User: A glutamate sits on a strand of my target, the WYL domain-containing protein from Chloroflexota, within reach of a nanobody's CDR3 loop. What surrounds it?

Target: MNLLKRLFGGAANSEAASQDSDALIYYVKGNKCGAITRVRIDRRNDLSRDDDDNFFVRKVVVDSKCYGQVEIELCFDPQYNEISREIRGGVFVTRQDWEAQEAEKRQP

Starting nanobody: EVQLAESGGGLVEPGGSLRLSCAASGRTLGPVVFGWGRQAPGKQRELVATIDDDGITDYVDSVKGRFTISRDNAKNTVYLQMNSLKPEDTAVYYCNALYIKTPGRQRTSWGQGTQVTVSS

Computed backbone of the complex, before any changes:
């Protein structure tokens, strides 16, 4: 596995930022069956504020293939810059990885 | 949890050099992979270099041959030597750490960043 992918594992939010200024898009691959799920976080509606004025969200992602669960936690500064991400039951992956999966699903 | 503090940024002429430092502190479990990322205004943060616990490095093509990542485990410090700097390298540079927080749970953390400006 490319170490660069492991460190950024689906950190690219370019697609969401270009079409919806409030969306943060993440892609997670579950450990159970390898299904990749697209996760949308709404900056205005989905984030909670902590005691330091940082934002956080905790989300359980259930894939549609084998119903495996992936738990993620994201933390952002008051300007919505990512401070940290945490994941259990899976890994963050890229939009390209998700697109490749979607292309395979369309093949007969 | 790991805290990261970057330093060494500044203003430099094209063709110049800078050395960034990242002091890591806090508890870690198992191997830690460090990296440097950068974010130019209006752009997404991109990873530019990584170094694993065994000292194996990796780079994106745009910085290969110009940037060198290194680590000093005794000081818990990661460095980025940047040579032959170009205006395109202007960005806030962030240190990054990937580690096992508890069994089965991975975490990445970013520092607060240090500004690098390459301008004539």
């Amino acid at each position: 596995m490319n170490l660069l992918k492991r460190l950024f594992g689906g950190a690219a939010n370019s697609e969401a930022a270009s079409q919806d200024s409030d969306a943060l898009i993440y892609y997670v691959k579950g450990n159970k069956c390898g299904a990749i799920t697209r996760v949308r976080i709404d900056r205005r509606n989905d984030l909670s504020r902590d005691d330091d004025d940082n934002f956080f969200v905790r989300k359980v992602v259930v894939d549609s293939k084998c119903y495996g669960q992936v738990e993620i936690e994201l933390c952002f500064d008051p300007q919505y810059n990512e401070i940290s991400r945490e994941i259990r039951g899976g890994v963050f992956v890229t939009r390209q990885d998700w697109e490749a999966q979607e292309a395979e699903k369309r093949q007969p | 949890e790991v805290q990261l503090a970057e330093s060494g940024g500044g203003l430099v002429e094209p063709g110049g050099s800078l050395r960034l430092s990242c002091a890591a502190s806090g508890r870690t479990l198992g191997p830690v992979v460090f990296g440097w990322g950068r974010q130019a205004p209006g752009k997404q943060r991109e990873l530019v270099a990584t170094i694993d616990d065994d000292g194996i490095t990796d780079y994106v093509d745009s910085v290969k041959g110009r940037f060198t990542i290194s680590r000093d485990n005794a000081k818990n410090t990661v460095y980025l030597q940047m040579n032959s700097l170009k205006p395109e390298d202007t960005a806030v540079y962030y240190c990054n750490a990937l580690y096992i927080k508890t069994p089965g749970r991975q975490r990445t953390s970013w520092g607060q960043g240090t500004q690098v400006t390459v301008s004539s």

Advisor: That is target E86, in the strand running from I83 to R88. Binder Q106, T108 and W110 pair with this strand through backbone hydrogen bonds, while K101, R105 and R107 form salt bridges with E86. On a short target helix, L4, L7 and F8 meet binder V33, L47, T50, D58 and L98. Numbering is sequential along each chain, with no antibody scheme. Every structure and effect here is predicted, and none is measured.

User: Would R105→S + T108→P be a step backward for this binder?

Advisor: Yes, predicted binding worsens sharply, and no reliable pose emerges. Binder R105 bridges to target E86, and T108 pairs with the backbone of target R85. Serine gives up the charge and proline lacks a backbone NH, so either could be responsible. The starting design remains the current lead.

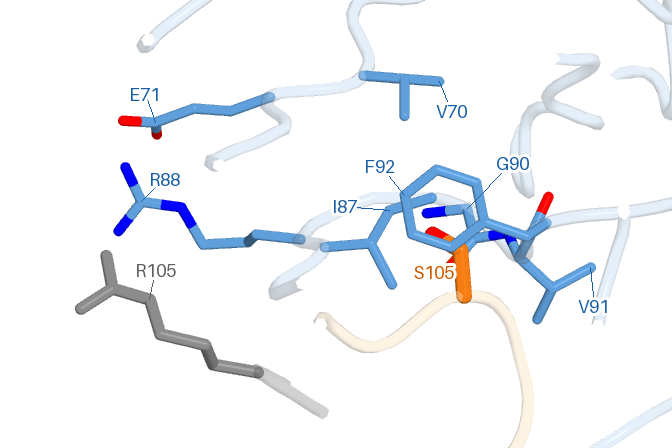
R105→S overlaid on the earlier pose near target E71, I87 and R88, with the old side chain gray, the new one orange and the target blue. Only one of the repeated predictions is pictured each time, with dashes for its possible hydrogen bonds; the text goes by what most predictions agree on, which may be fewer bonds.

User: Could L98→D + Q106→F + T108→I boost affinity?

Advisor: No, a large drop is predicted, with no dependable placement. Aspartate puts a charge where binder L98 rests on target L7, and the other substitutions alter two strand-pairing residues. Their effects cannot be separated.

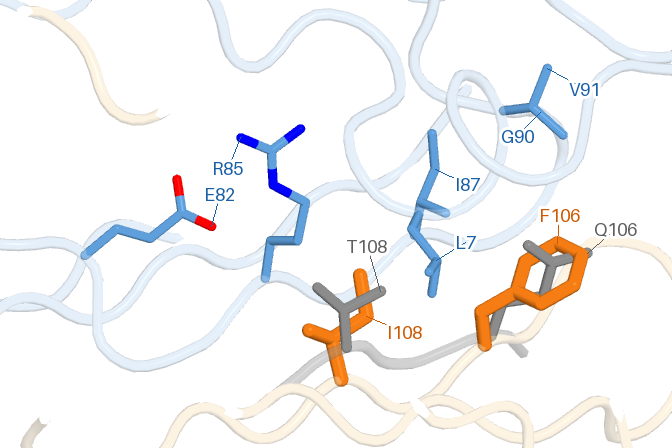
Q106→F + T108→I overlaid on the earlier pose near target L7, R85 and I87.

User: How does V33→I affect the favourability of binding?

Advisor: It is essentially unaffected in the prediction. This CDR1 side chain moves from target L7 to L4 and F8, while binder R105 loses its packing on target R88. That looks like an even trade, and the lead stands.

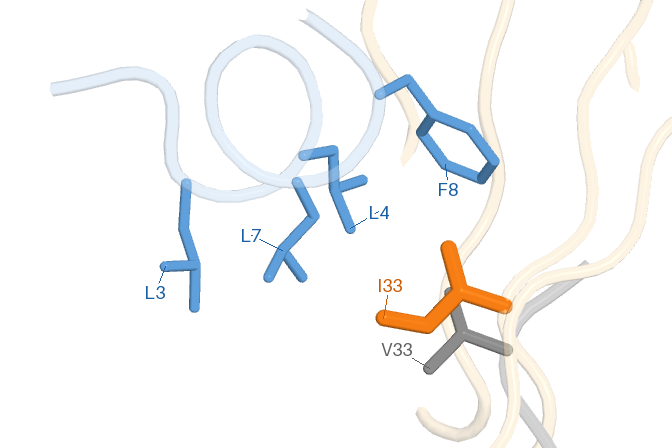
V33→I beside target L4, L7 and F8.

User: Would S109→L be a step backward?

Advisor: No, a predicted step forward, and it becomes the current lead. The CDR3 serine only grazes target I83 and S84, whereas leucine settles against I83, plausibly covering some hydrophobic surface.

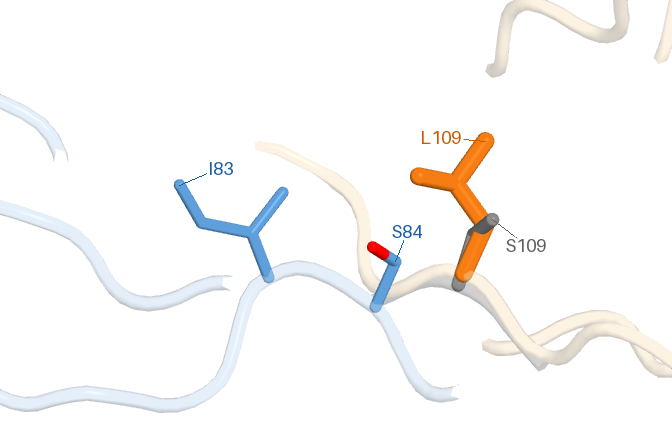
S109→L beside target I83 and S84.

User: Could D58→M + Y59→I + T108→Y strengthen binding?

Advisor: No, predicted binding falls, so S109→L alone stays. In CDR2, position 58 swaps target L4 for M1, and 59 makes no lasting contact either way. Binder Y108 keeps the backbone bond to target R85 and also reaches R6 and L7, so added contact does not guarantee a gain.

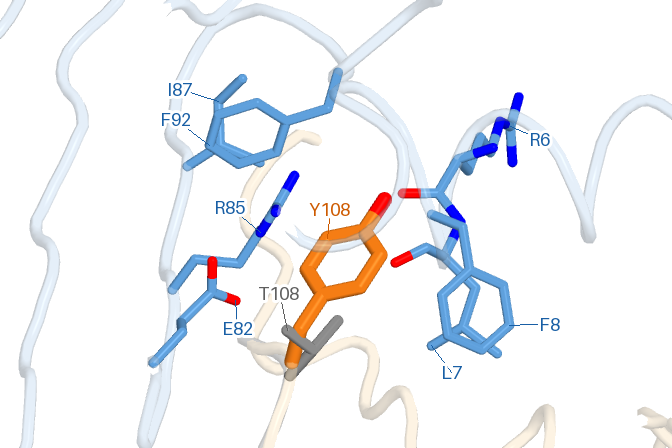
T108→Y among target R6, L7 and R85.

User: What do D58→N + Y59→M + N96→S do to the energetics?

Advisor: Computed binding stays about level, and the lead is unchanged. Binder position 58 still touches target L4, 96 still touches target F8, and 59 remains uninvolved. Binder L109 slips off target I83 without an evident net cost.

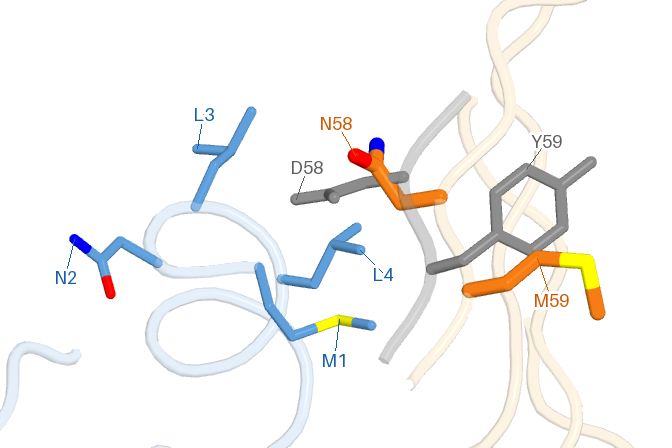
D58→N + Y59→M near target N2, L3 and L4.

User: Would R105→W set the binder back?

Advisor: No, predicted binding improves, and this round gives the new lead. The arginine forms salt bridges with target E71 and E86 but sits near the like charge of R88. Tryptophan lies across E71, E86, I87 and R88. A broad, neutral ring probably suits this mixed-charge surface better.

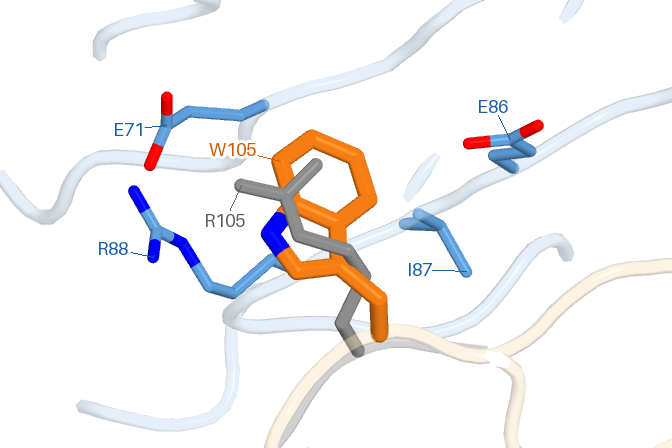
R105→W against target E71, E86, I87 and R88.

User: Could D58→H + Y59→F raise affinity?

Advisor: No, the modelled affinity drops, and the pair is left behind. Binder H58 stays on target L4 and adds a hydrogen bond to the M1 backbone, while position 59 loses a faint touch on L4. These contacts do not explain the decline.

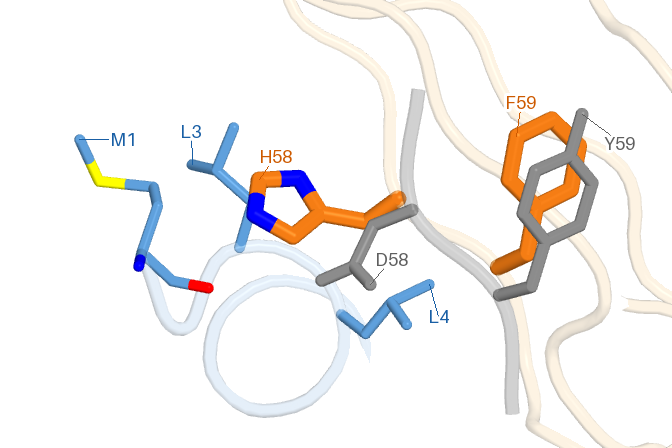
D58→H + Y59→F near target M1, L3 and L4.

User: How does binding respond to R107→E?

Advisor: Its predicted favourability goes down steeply, leaving no credible pose. Binder R107 packs against target E86 and forms a salt bridge with it. Glutamate would turn that attraction into repulsion, the likely cause since nothing else is substituted.

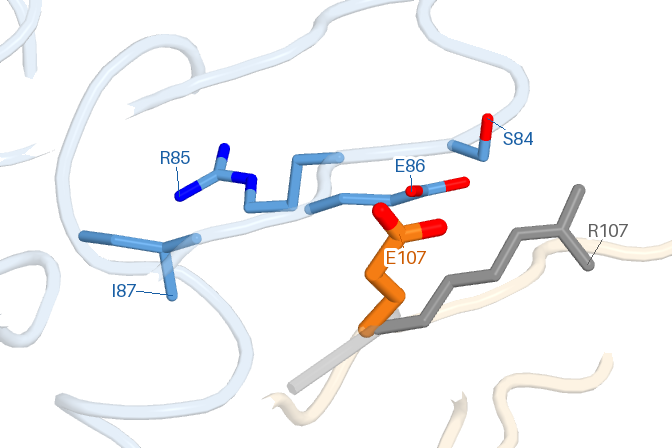
R107→E overlaid on the earlier pose near target S84, R85 and E86.

User: Would L109→R be a step backward?

Advisor: Yes, binding is expected to worsen, so leucine stays. In the current lead it only brushes target I83 and S84, as does arginine. The contacts reveal little, though a charge may be unwelcome beside the hydrophobic I83.

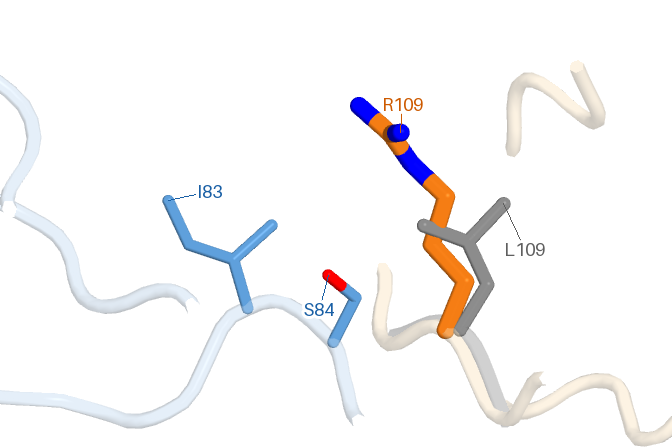
L109→R beside target I83 and S84.

User: Could V33→T + T108→S boost binding?

Advisor: Yes, a gain is predicted, and both enter the lead. Binder V33 hardly reaches target L7, whereas T33 packs against L4, which binder D58 leaves. S108 retains the packing and backbone bond with target R85. Neither substitution can be credited alone.

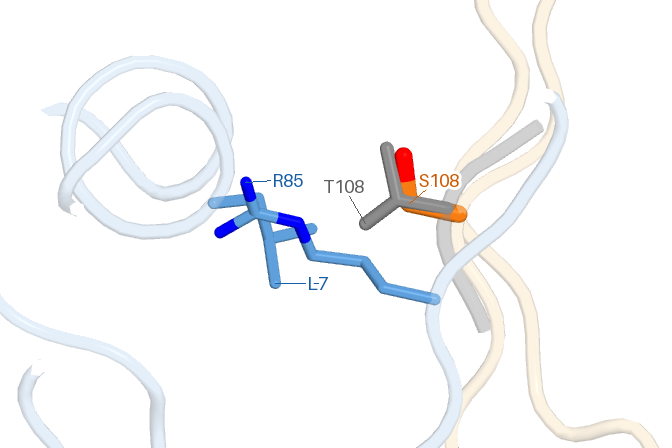
T108→S near target L7 and R85.

User: How does W105→Y affect favourability?

Advisor: It goes down in the model, so tryptophan is kept. Tyrosine hydrogen-bonds to target E71 and still rests on R88, but gives up the packing on E71, E86 and I87. Broad coverage seems to matter more here than one polar bond.

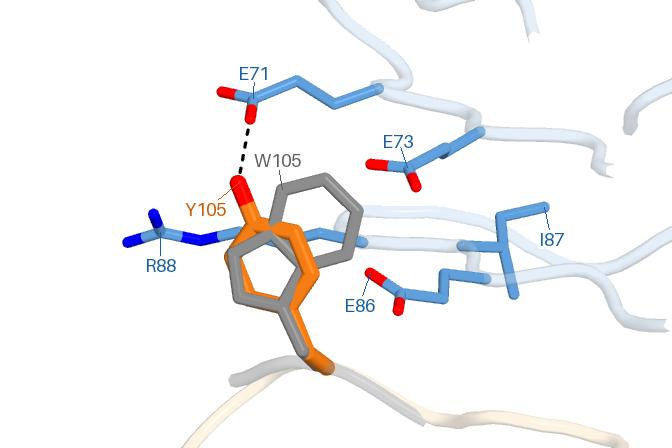
W105→Y near target E71, E86, I87 and R88.

User: Would D58→E cost the binder anything?

Advisor: No, the prediction is more like standing still. Binder D58 now hydrogen-bonds to target N2, and the longer glutamate does the same. The lead keeps aspartate.

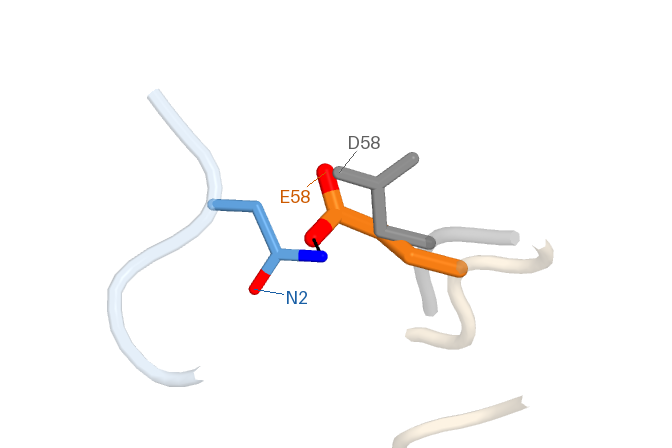
D58→E beside target N2.

User: Could F34→L + D58→E + K101→N tighten binding?

Advisor: No, predicted binding weakens, and the lead holds. Binder N101 offers target E86 a hydrogen bond in place of lysine's salt bridge and packing. E58 shifts from target N2 to L3, and position 34 has no stable contact. New contacts appear, binder Q44 with target S14 and W105 with target I72. Since D58→E alone is neutral, the lost charge is a reasonable suspect, but F34→L could contribute.

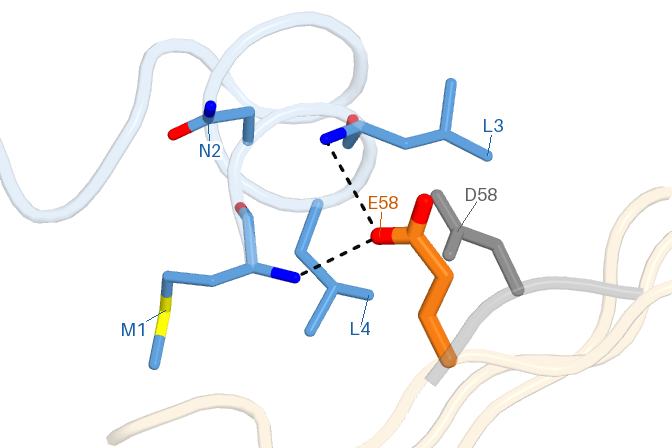
D58→E near target N2, L3 and L4.

User: What happens to favourability with L98→A + Q106→E + S108→G?

Advisor: It goes up in the prediction, and all three join the lead. Binder A98 touches target L3 and L4 instead of L7. E106 keeps its backbone bond to target I87, packs on L3 and L7, and gains a salt bridge with R6. G108 retains only the backbone bond to target R85.

Elsewhere, binder D58 gains a salt bridge with target K5 and T33 reaches target N2, while W110 loses packing on target E82 and I83. Smaller side chains may let the helix settle differently, but the credit belongs to the set.

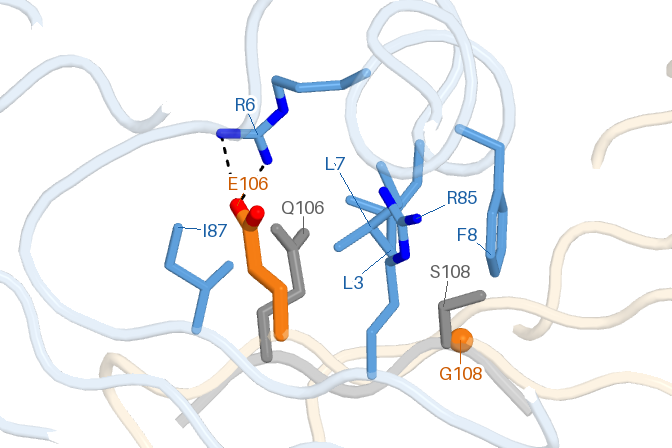
Q106→E + S108→G among target L3, R6, L7, R85 and I87.

User: Would G108→D be a step backward?

Advisor: Yes, modelled binding worsens, so glycine stays. Aspartate keeps the backbone bond and packs on target R85, but the pose shifts. Binder T33 and T50 lose contacts with target N2, and D58 its packing on K5. Binder A98 gains target F8 and W110 regains I83, apparently too little to compensate.

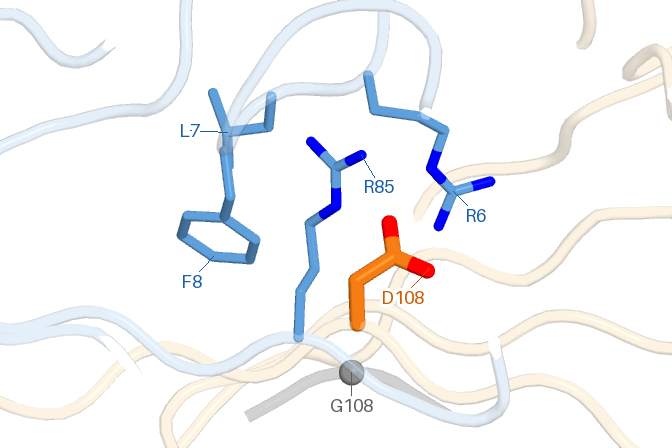
G108→D near target R6, L7 and R85.

User: Could Y99→P + L109→F improve affinity?

Advisor: No, predicted affinity falls heavily, and no trustworthy complex forms. Binder Y99 only skims target L3, but proline could distort CDR3. Phenylalanine might also crowd target S84, where L109 now packs. The cause is unresolved.

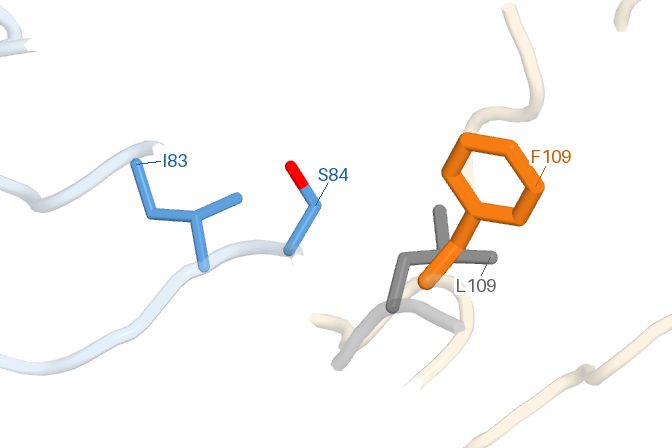
L109→F overlaid on the earlier pose near target I83 and S84.

User: How do T33→I + N96→F + A97→M affect binding?

Advisor: Computed favourability goes far down, with no convincing pose. In the lead, binder T33 touches target N2 and L4, N96 touches L4 and F8, and A97 grazes L4. Enlarging all three may overfill the space against the helix, although isoleucine at 33 is tolerated by itself in the starting design.

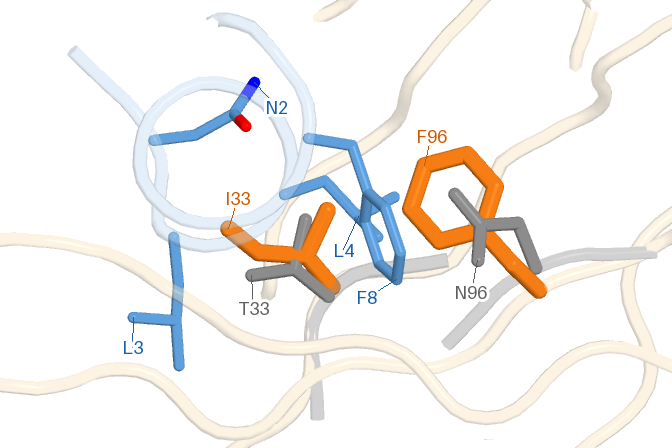
T33→I + N96→F overlaid on the earlier pose near target N2, L4 and F8.

User: Which design comes out best overall?

Advisor: The current lead, which differs from the start by V33→T + L98→A + R105→W + Q106→E + T108→G + S109→L. It is predicted to bind far better, with a confidently modelled interface.

Final nanobody: EVQLAESGGGLVEPGGSLRLSCAASGRTLGPVTFGWGRQAPGKQRELVATIDDDGITDYVDSVKGRFTISRDNAKNTVYLQMNSLKPEDTAVYYCNAAYIKTPGWERGLWGQGTQVTVSS

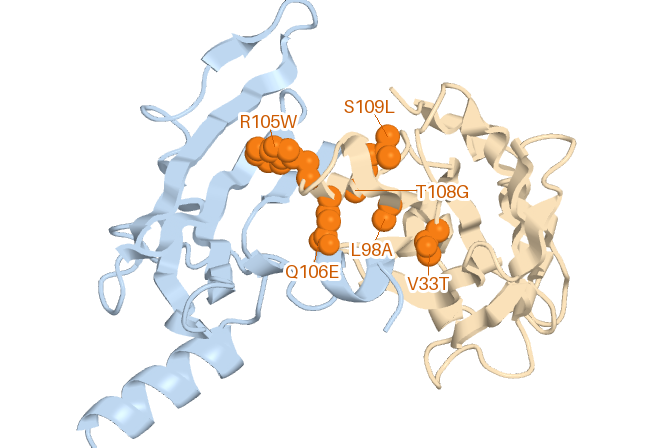
The whole final complex, with the target pale blue, the binder pale orange and side chains that differ from the start as orange spheres.

User: What does this target want from a binder?

Advisor: The predictions favor a CDR3 that pairs its backbone with the target strand, through binder positions 106, 108 and 110 to target I87, R85 and I83. They favor positive charge facing target E86, most clearly R107 and probably K101. At binder 105, tryptophan does better than arginine or tyrosine, and at 109, leucine does better than serine or arginine.

Against the target helix, they favor modest side chains at binder 33, 96, 98 and 108, with acidic residues at 58 and 106 facing target K5 and R6. That evidence comes mostly from combined substitutions, so it is less certain.

They argue against negative charge at binder 107 or 108 and, more tentatively, against proline at 99 or 108 and against several bulky additions beside target L4 and F8.